The target is a superoxide dismutase from a Roseiflexaceae bacterium, possibly a single domain of it, and the binder is a 76-residue minibinder. All structures and outcomes here come from computational prediction, with no experimental check.

Target sequence: MKVLIIARLRAEATAERIAPHIRAQAAAVWHTYKSNQLREMYYWANENKPGGAVLVYETGTVEAARDLAQSLPIAQAELVDVEVYVLEPYLNVEALFAASGEPINA

Starting design: MEAFYKDGSLYIIVDVLINGKRPVVKYEYNEEGGTFSAYLTDDEDSDDFEFVLEFDNESDARKFVYFLAYGYLALQ

Computed backbone of the complex, before any changes:
Amino acid sequence: MKVLIIARLRAEATAERIAPHIRAQAAAVWHTYKSNQLREMYYWANENKPGGAVLVYETGTVEAARDLAQSLPIAQAELVDVEVYVLEPYLNVEALFAASGEPINA
Amino acid sequence: MEAFYKDGSLYIIVDVLINGKRPVVKYEYNEEGGTFSAYLTDDEDSDDFEFVLEFDNESDARKFVYFLAYGYLALQ
Repeated sequence: MKVLIIARLRAEATAERIAPHIRAQAAAVWHTYKSNQLREMYYWANENKPGGAVLVYETGTVEAARDLAQSLPIAQAELVDVEVYVLEPYLNVEALFAASGEPINA
Repeated sequence: MEAFYKDGSLYIIVDVLINGKRPVVKYEYNEEGGTFSAYLTDDEDSDDFEFVLEFDNESDARKFVYFLAYGYLALQ
């Protein structure tokens, strides 16, 4: 399943507080990427103010993805708030194109 | 950010300040093992780099060093 993680920087998460964790953070993220657990990662900023990171995990359970995100050094240092969402594909796309209201065979 | 090669090593100076200094990330080739090692320092004036991770190919080492640099850059 695909799991969206939003890791929002807390107010106390300054560059000086994050810097000691960059080494371990990068290594942990890379290992999960190379094992095909972490599929995508992005940072965001609003009006030049850092907001946090978006991670998309592929795992067997939502708890597995939550555990991976919570084990990250930045999360262990309590520098981010972690939100977890199970992602589902838009499965009804074929229904939008069904002719004459007939049921879609699938 | 400023990227350059020096003595067969890739260096990236990241345009963010950590305690008034720019961090530097690099990788270098290890002839004995045929591997590439990634390093970082929070201080562009320091020669004391910390080892991060080792790779069996240059492509992964390059991707990882840029990943490190963007991690720092996201802190601005």

The binder lays its helix and a neighboring strand against a helical face of the target. Binder L53, F55, D60, K63 and F64 surround target W30, and D60 forms a salt bridge with target K34. Further along, binder L75 rests against target A15 and I18. Edits always refer to the binder, and each candidate is compared with the parent sequence, the best design so far.

## Candidate 1

The edits are L10G, D42E and G71M. L10 has no steady target contact, D42 grazes target A19, and G71 grazes target I22 and Y43. The candidate is predicted to bind far better and becomes the parent sequence. M71 lies against target I22, Q25 and A26, while the other two positions gain nothing. Methionine probably fills space that glycine leaves empty, though its effect is not isolated.

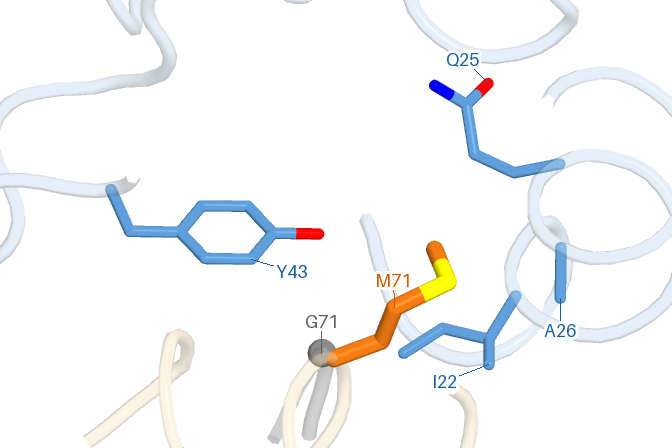
G71M near target I22, Q25, A26 and Y43, with the old side chain gray, the new one orange and target residues blue. Dashes in these pictures mark polar contacts in a single prediction; the discussion ignores those that don't recur across predictions.

## Candidate 2

F55W, A74Y and L75D replace residues touching, respectively, target W30, Y43, and the A15/I18/I22 patch. This is computed to be very unfavorable. No reliable placement emerges. Aspartate would put a charge on a nonpolar patch, and the larger rings may not fit.

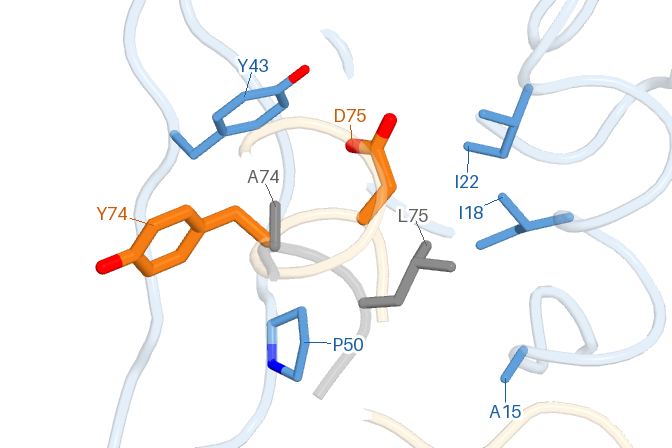
L75D and A74Y beside target A15, I18, I22 and Y43.

## Candidate 3

Next come I18S, L40F and F51Y. Binder I18 touches target A19, L40 touches target R23, and F51 hydrogen-bonds to that arginine through its backbone. Predicted binding is worse. F40 still meets target R23 and binder Y72 gains a hydrogen bond to it, but S18 and Y51 lack steady contacts, and A74 leaves target Y43. The nonpolar losses may outweigh the gains.

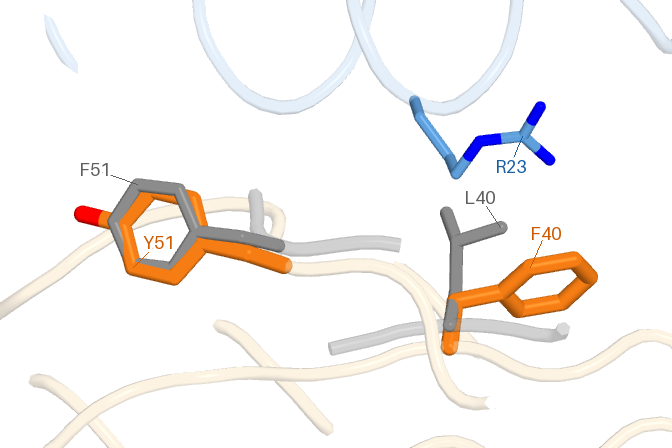
L40F and F51Y near target R23.

## Candidate 4

F55D, F64M and A74D alter two rings touching target W30 and an alanine touching target Y43. By the model, this candidate is much less likely to bind. Its position is uncertain, plausibly because W30 loses two aromatic partners while charges replace nonpolar contacts.

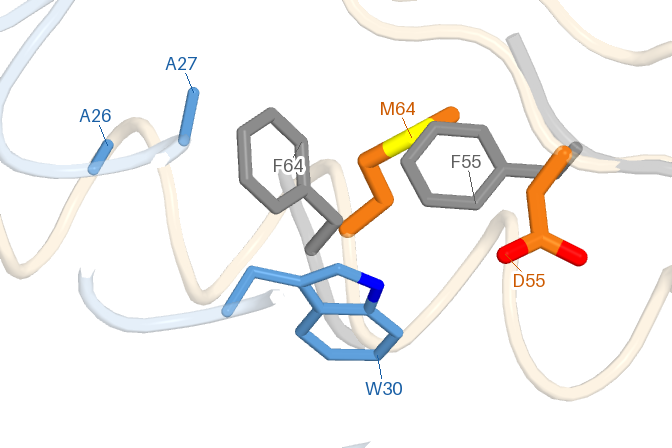
F64M and F55D overlaid on the parent's pose, with target A26, A27 and W30.

## Candidate 5

This candidate carries E42D, E50V and L53Q. The glutamates skim target A19 and R23, respectively, and L53 sits against target A27 and W30. Binding is predicted to be far worse, with no dependable pose. Glutamine may cover the tryptophan poorly, and valine removes a negative charge near the arginine.

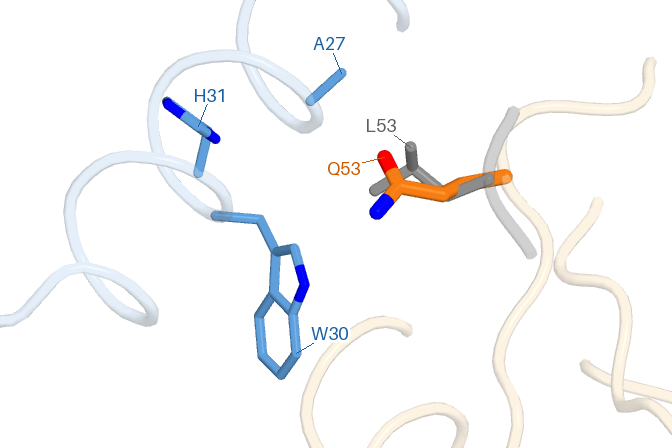
L53Q beside target A27, W30 and H31.

## Candidate 6

L53K and D60E change two neighbors of target W30, one of which, D60, also pairs with target K34. The pair is computed to be strongly unfavorable, and the model cannot settle on an arrangement. Lysine brings charge to a hydrophobic contact, while the longer acid may misalign the salt bridge.

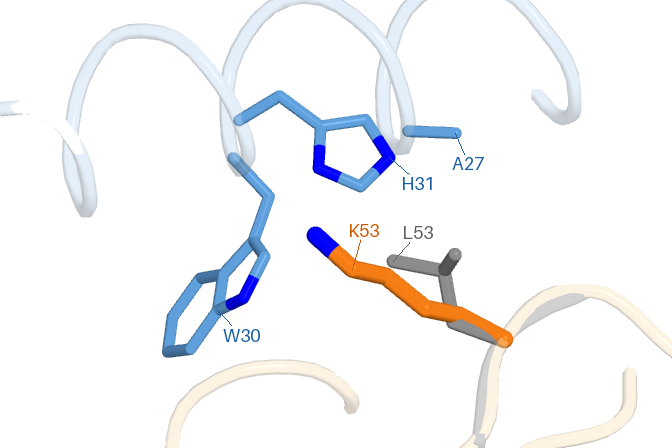
L53K superimposed on the parent's pose, with target A27, W30 and H31.

## Candidate 7

The edits are E42Q, D60S and L68Q. E42 brushes target A19, D60 meets target W30 and K34, and L68 touches target A26. The model finds binding much less likely and offers no trustworthy pose. Serine cannot form the salt bridge, and glutamine makes a nonpolar contact polar, so either could contribute.

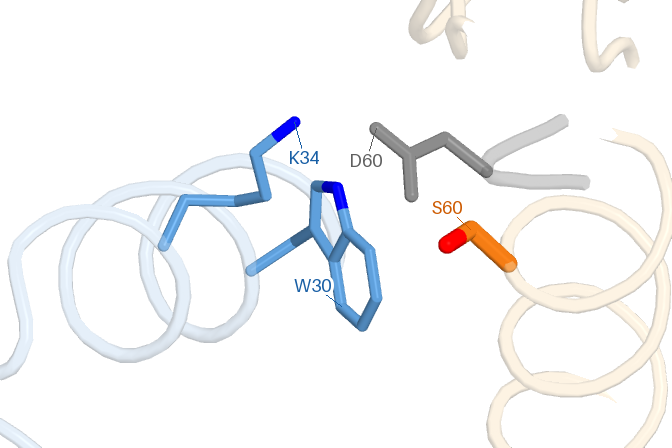
D60S near target W30 and K34.

## Candidate 8

V25I and K26R change residues without steady target contacts, while M71F changes one touching target I22, Q25 and A26. The result is predicted to bind far worse. F71 keeps those contacts and adds target V29 and M41, but binder F67 loses target A26 and M41. The new ring may crowd its neighbor despite reaching more of the target.

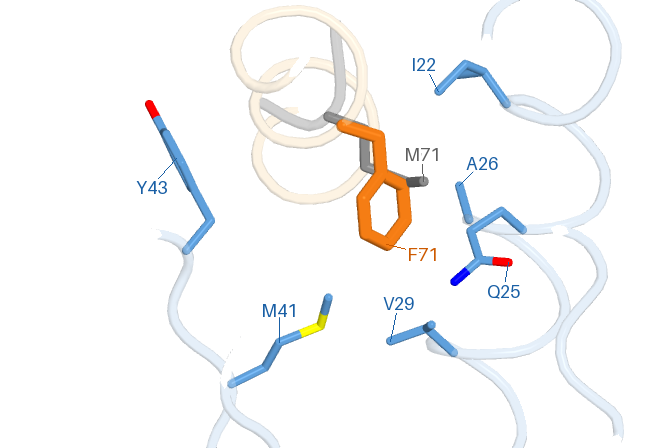
M71F among target I22, Q25, A26, V29 and M41.

## Candidate 9

K63A, F67Y and L75I come together. K63 touches target W30, F67 touches target A26, V29 and M41, and L75 covers target A15, I18 and I22. The combination is computed to be highly unfavorable. A63 and I75 keep the same partners, but Y67 retains only V29, suggesting that its hydroxyl suits this nonpolar spot poorly.

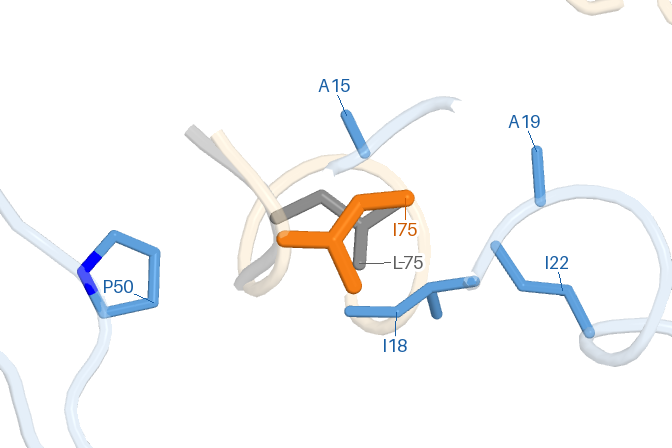
L75I beside target A15, I18, A19 and I22.

## Candidate 10

E42M, F51M and K63S affect a light contact with target A19, the backbone bond to target R23, and a contact with target W30. Predicted binding is much worse, and the placement is unreliable. Serine may be too short to cover W30, but the cause is unresolved.

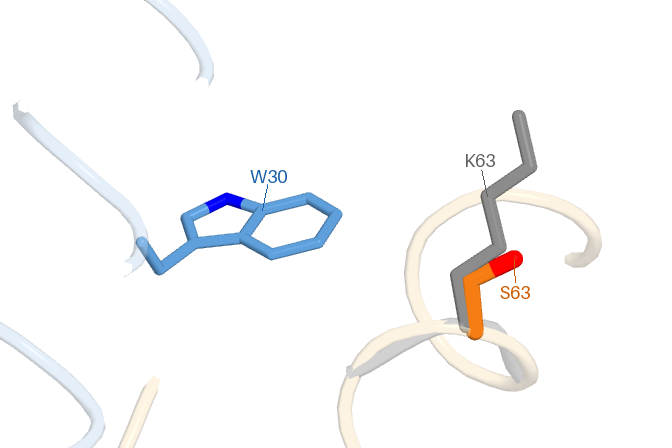
K63S overlaid on the parent's pose, with target W30.

## Candidate 11

The edits are R62K and F67L. R62 makes no steady target contact, and F67 lies against target A26, V29 and M41. This candidate is more likely to bind, by the model, and becomes the parent sequence. L67 trades M41 for target W30, binder M71 gains target V29, and K62 stays off the interface. The smaller leucine may let the helix seat more snugly.

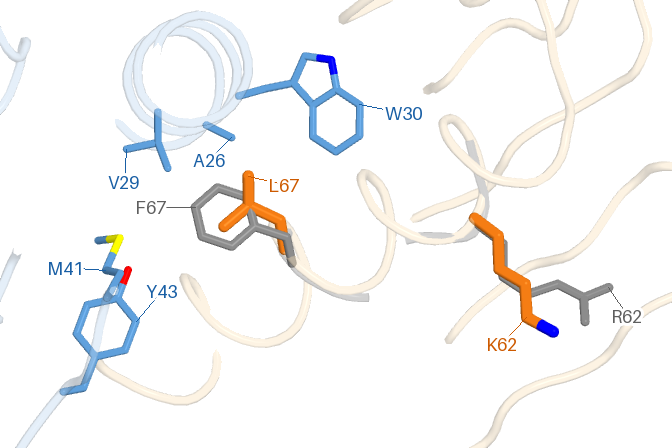
F67L and R62K, with target A26, V29, W30 and M41.

## Candidate 12

E42V, V52W and Q76L replace V52, which rests on target R23, and two loop residues that skim target A19 and P50. They are computed to be very unfavorable. No clear pose results. Tryptophan may be too bulky beside the arginine, although the loop edits could also matter.

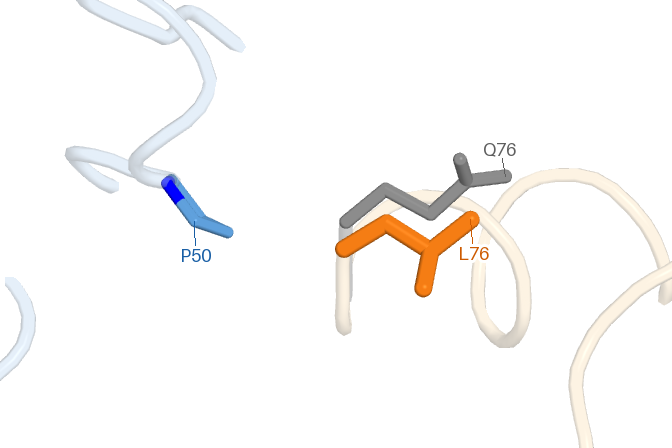
Q76L near target P50.

## Candidate 13

V24T changes a residue with no steady target contact, and Q76S one that brushes target P50. Predicted binding is essentially unchanged, so the parent sequence stays. S76 lightly touches target N48 and P50, and T24 remains off the interface. Both positions seem peripheral.

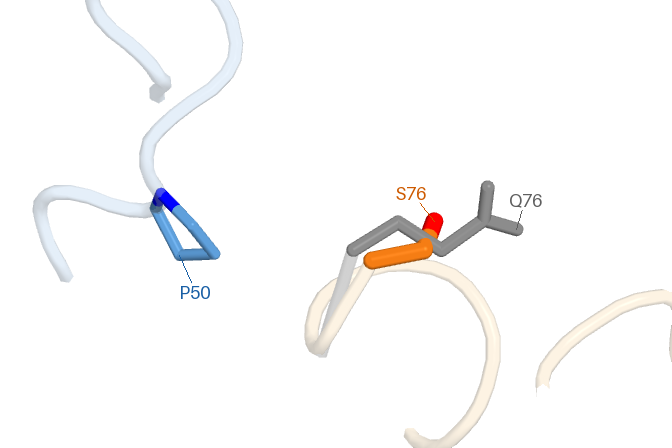
Q76S near target P50.

## Candidate 14

Q76S returns with P23I and L40V. Binder P23 has no steady target contact, L40 touches target R23, and Q76 grazes target P50. The candidate is predicted to bind better and becomes the parent sequence. V40 keeps its partner, and binder L68, M71 and L75 gain target I22, M41 and A19, respectively. Binder I18 loses target A19, and F51 loses its backbone bond. Since Q76S made no evident difference alongside V24T, the strand edits are likelier causes, perhaps because isoleucine and valine both favor strands.

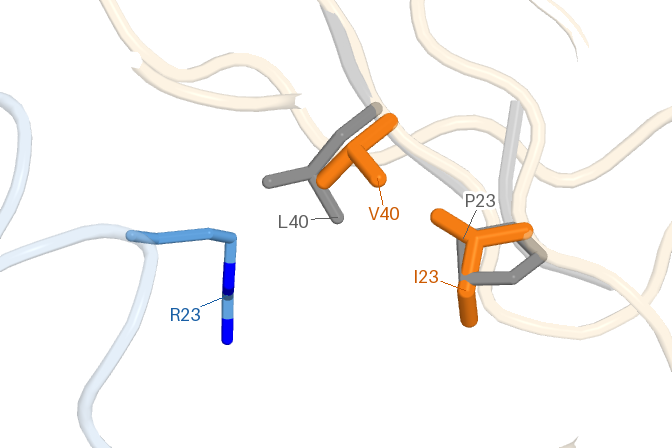
L40V and P23I, with target R23.

## Candidate 15

The edits are F51V, K63R and L67M. F51 now lacks steady target contact, K63 touches target W30, and L67 touches target A26, V29 and W30. By the model, binding becomes far less likely. R63 adds a hydrogen bond to target Y33, but M67 loses W30, and binder L68 loses target I22 and A26. The new bond apparently cannot offset the disturbed packing.

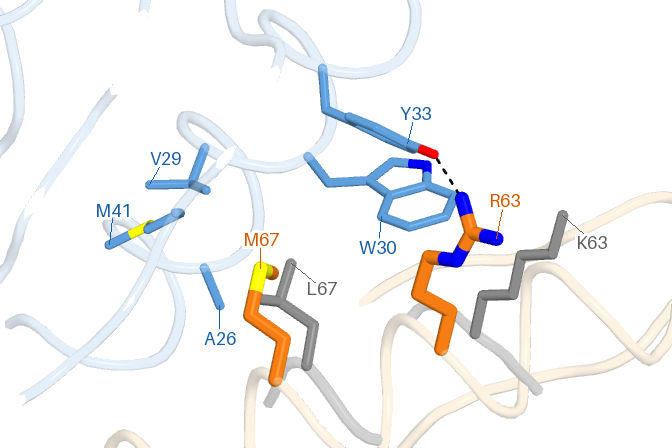
L67M and K63R beside target A26, V29, W30 and Y33.

## Candidate 16

E50D, F64V and Y72H shrink residues touching, respectively, target R23, the A26/A27/W30 patch, and I22. The set is computed to be strongly unfavorable, leaving the pose in doubt. Valine probably cannot span the surface that F64 covers, though the other edits may share responsibility.

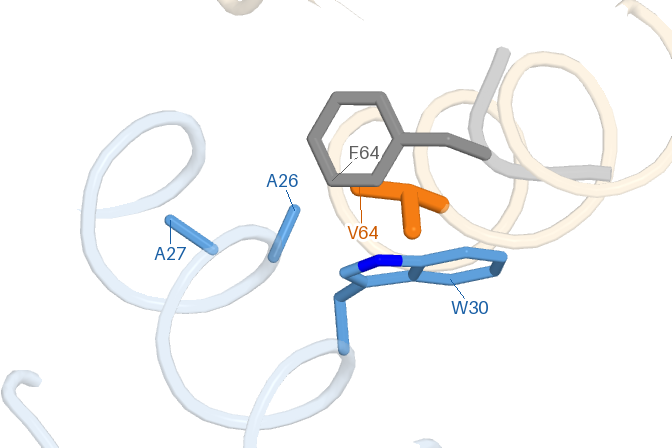
F64V laid onto the parent's pose, with target A26, A27 and W30.

## Candidate 17

V52I, F55L and L67I are all hydrophobic swaps. V52 meets target R23, F55 meets target W30, and L67 meets target A26, V29 and W30. The candidate is predicted to bind much worse and finds no convincing placement. Shape may matter here, since leucine lacks a flat ring and isoleucine branches close to the helix backbone.

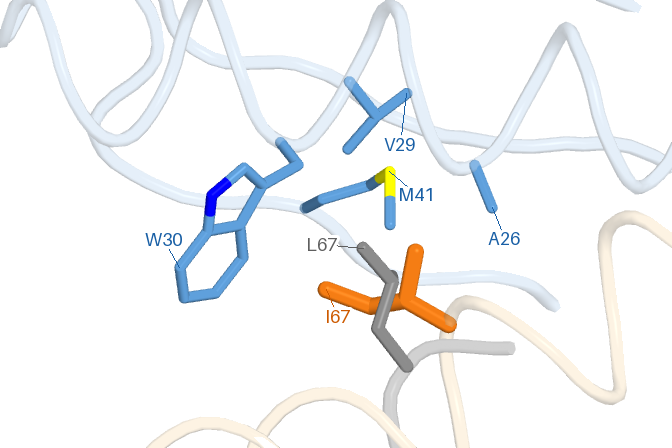
L67I overlaid on the parent's pose, with target A26, V29, W30 and M41.

## Candidate 18

E42Q, L67E and L75R change a light contact with target A19 and the leucines covering target A26/V29/W30 and A15/I18/A19/I22. The model makes binding much less likely. The binder shifts, Q42 and E67 have no steady contacts, and R75 keeps only target I18 and I22. Charges probably suit these nonpolar patches poorly.

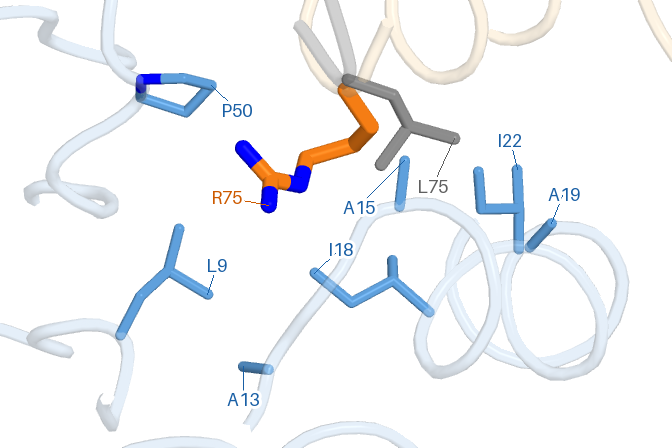
L75R near target A15, I18, A19 and I22.

## The final design

Candidate 14 is the best overall, carrying L10G, P23I, L40V, D42E, R62K, F67L, G71M and Q76S. It is predicted to bind far better than the starting design, and its interface is modelled with confidence.

Final sequence: MEAFYKDGSGYIIVDVLINGKRIVVKYEYNEEGGTFSAYVTEDEDSDDFEFVLEFDNESDAKKFVYLLAYMYLALS

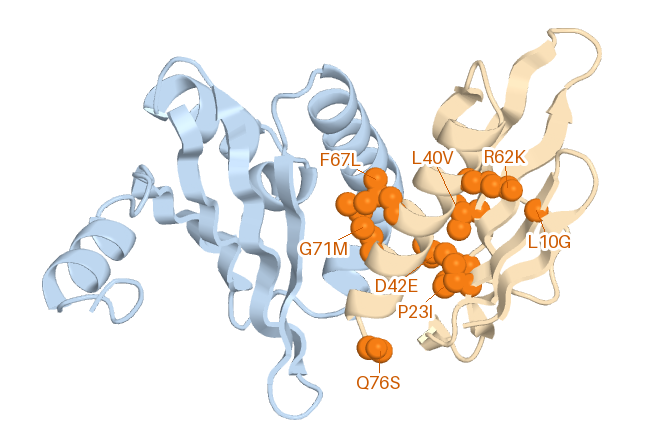
The final complex, with the target pale blue, the binder pale orange and side chains that differ from the start as orange spheres.

## What this target wants

The predictions favor a continuous hydrophobic surface along the target's helical face, though grouped edits leave individual preferences tentative. Around target W30, they favor binder L53, aromatic rings at 55 and 64, the long side chain of K63, and D60 paired with target K34. Along the binder helix, they favor leucines at 67, 68 and 75 and a flexible methionine at 71, together covering the target from A15 to W30. Binder Y72 and a small A74 meet target I22 and Y43, while compact V40 and V52 and acidic E50 flank target R23.

The predictions argue against charged or polar replacements at the hydrophobic positions, extra bulk at binder 52, 71 or 74, and giving up the rings beside target W30. They also give no support for trading close nonpolar packing for an extra hydrogen bond.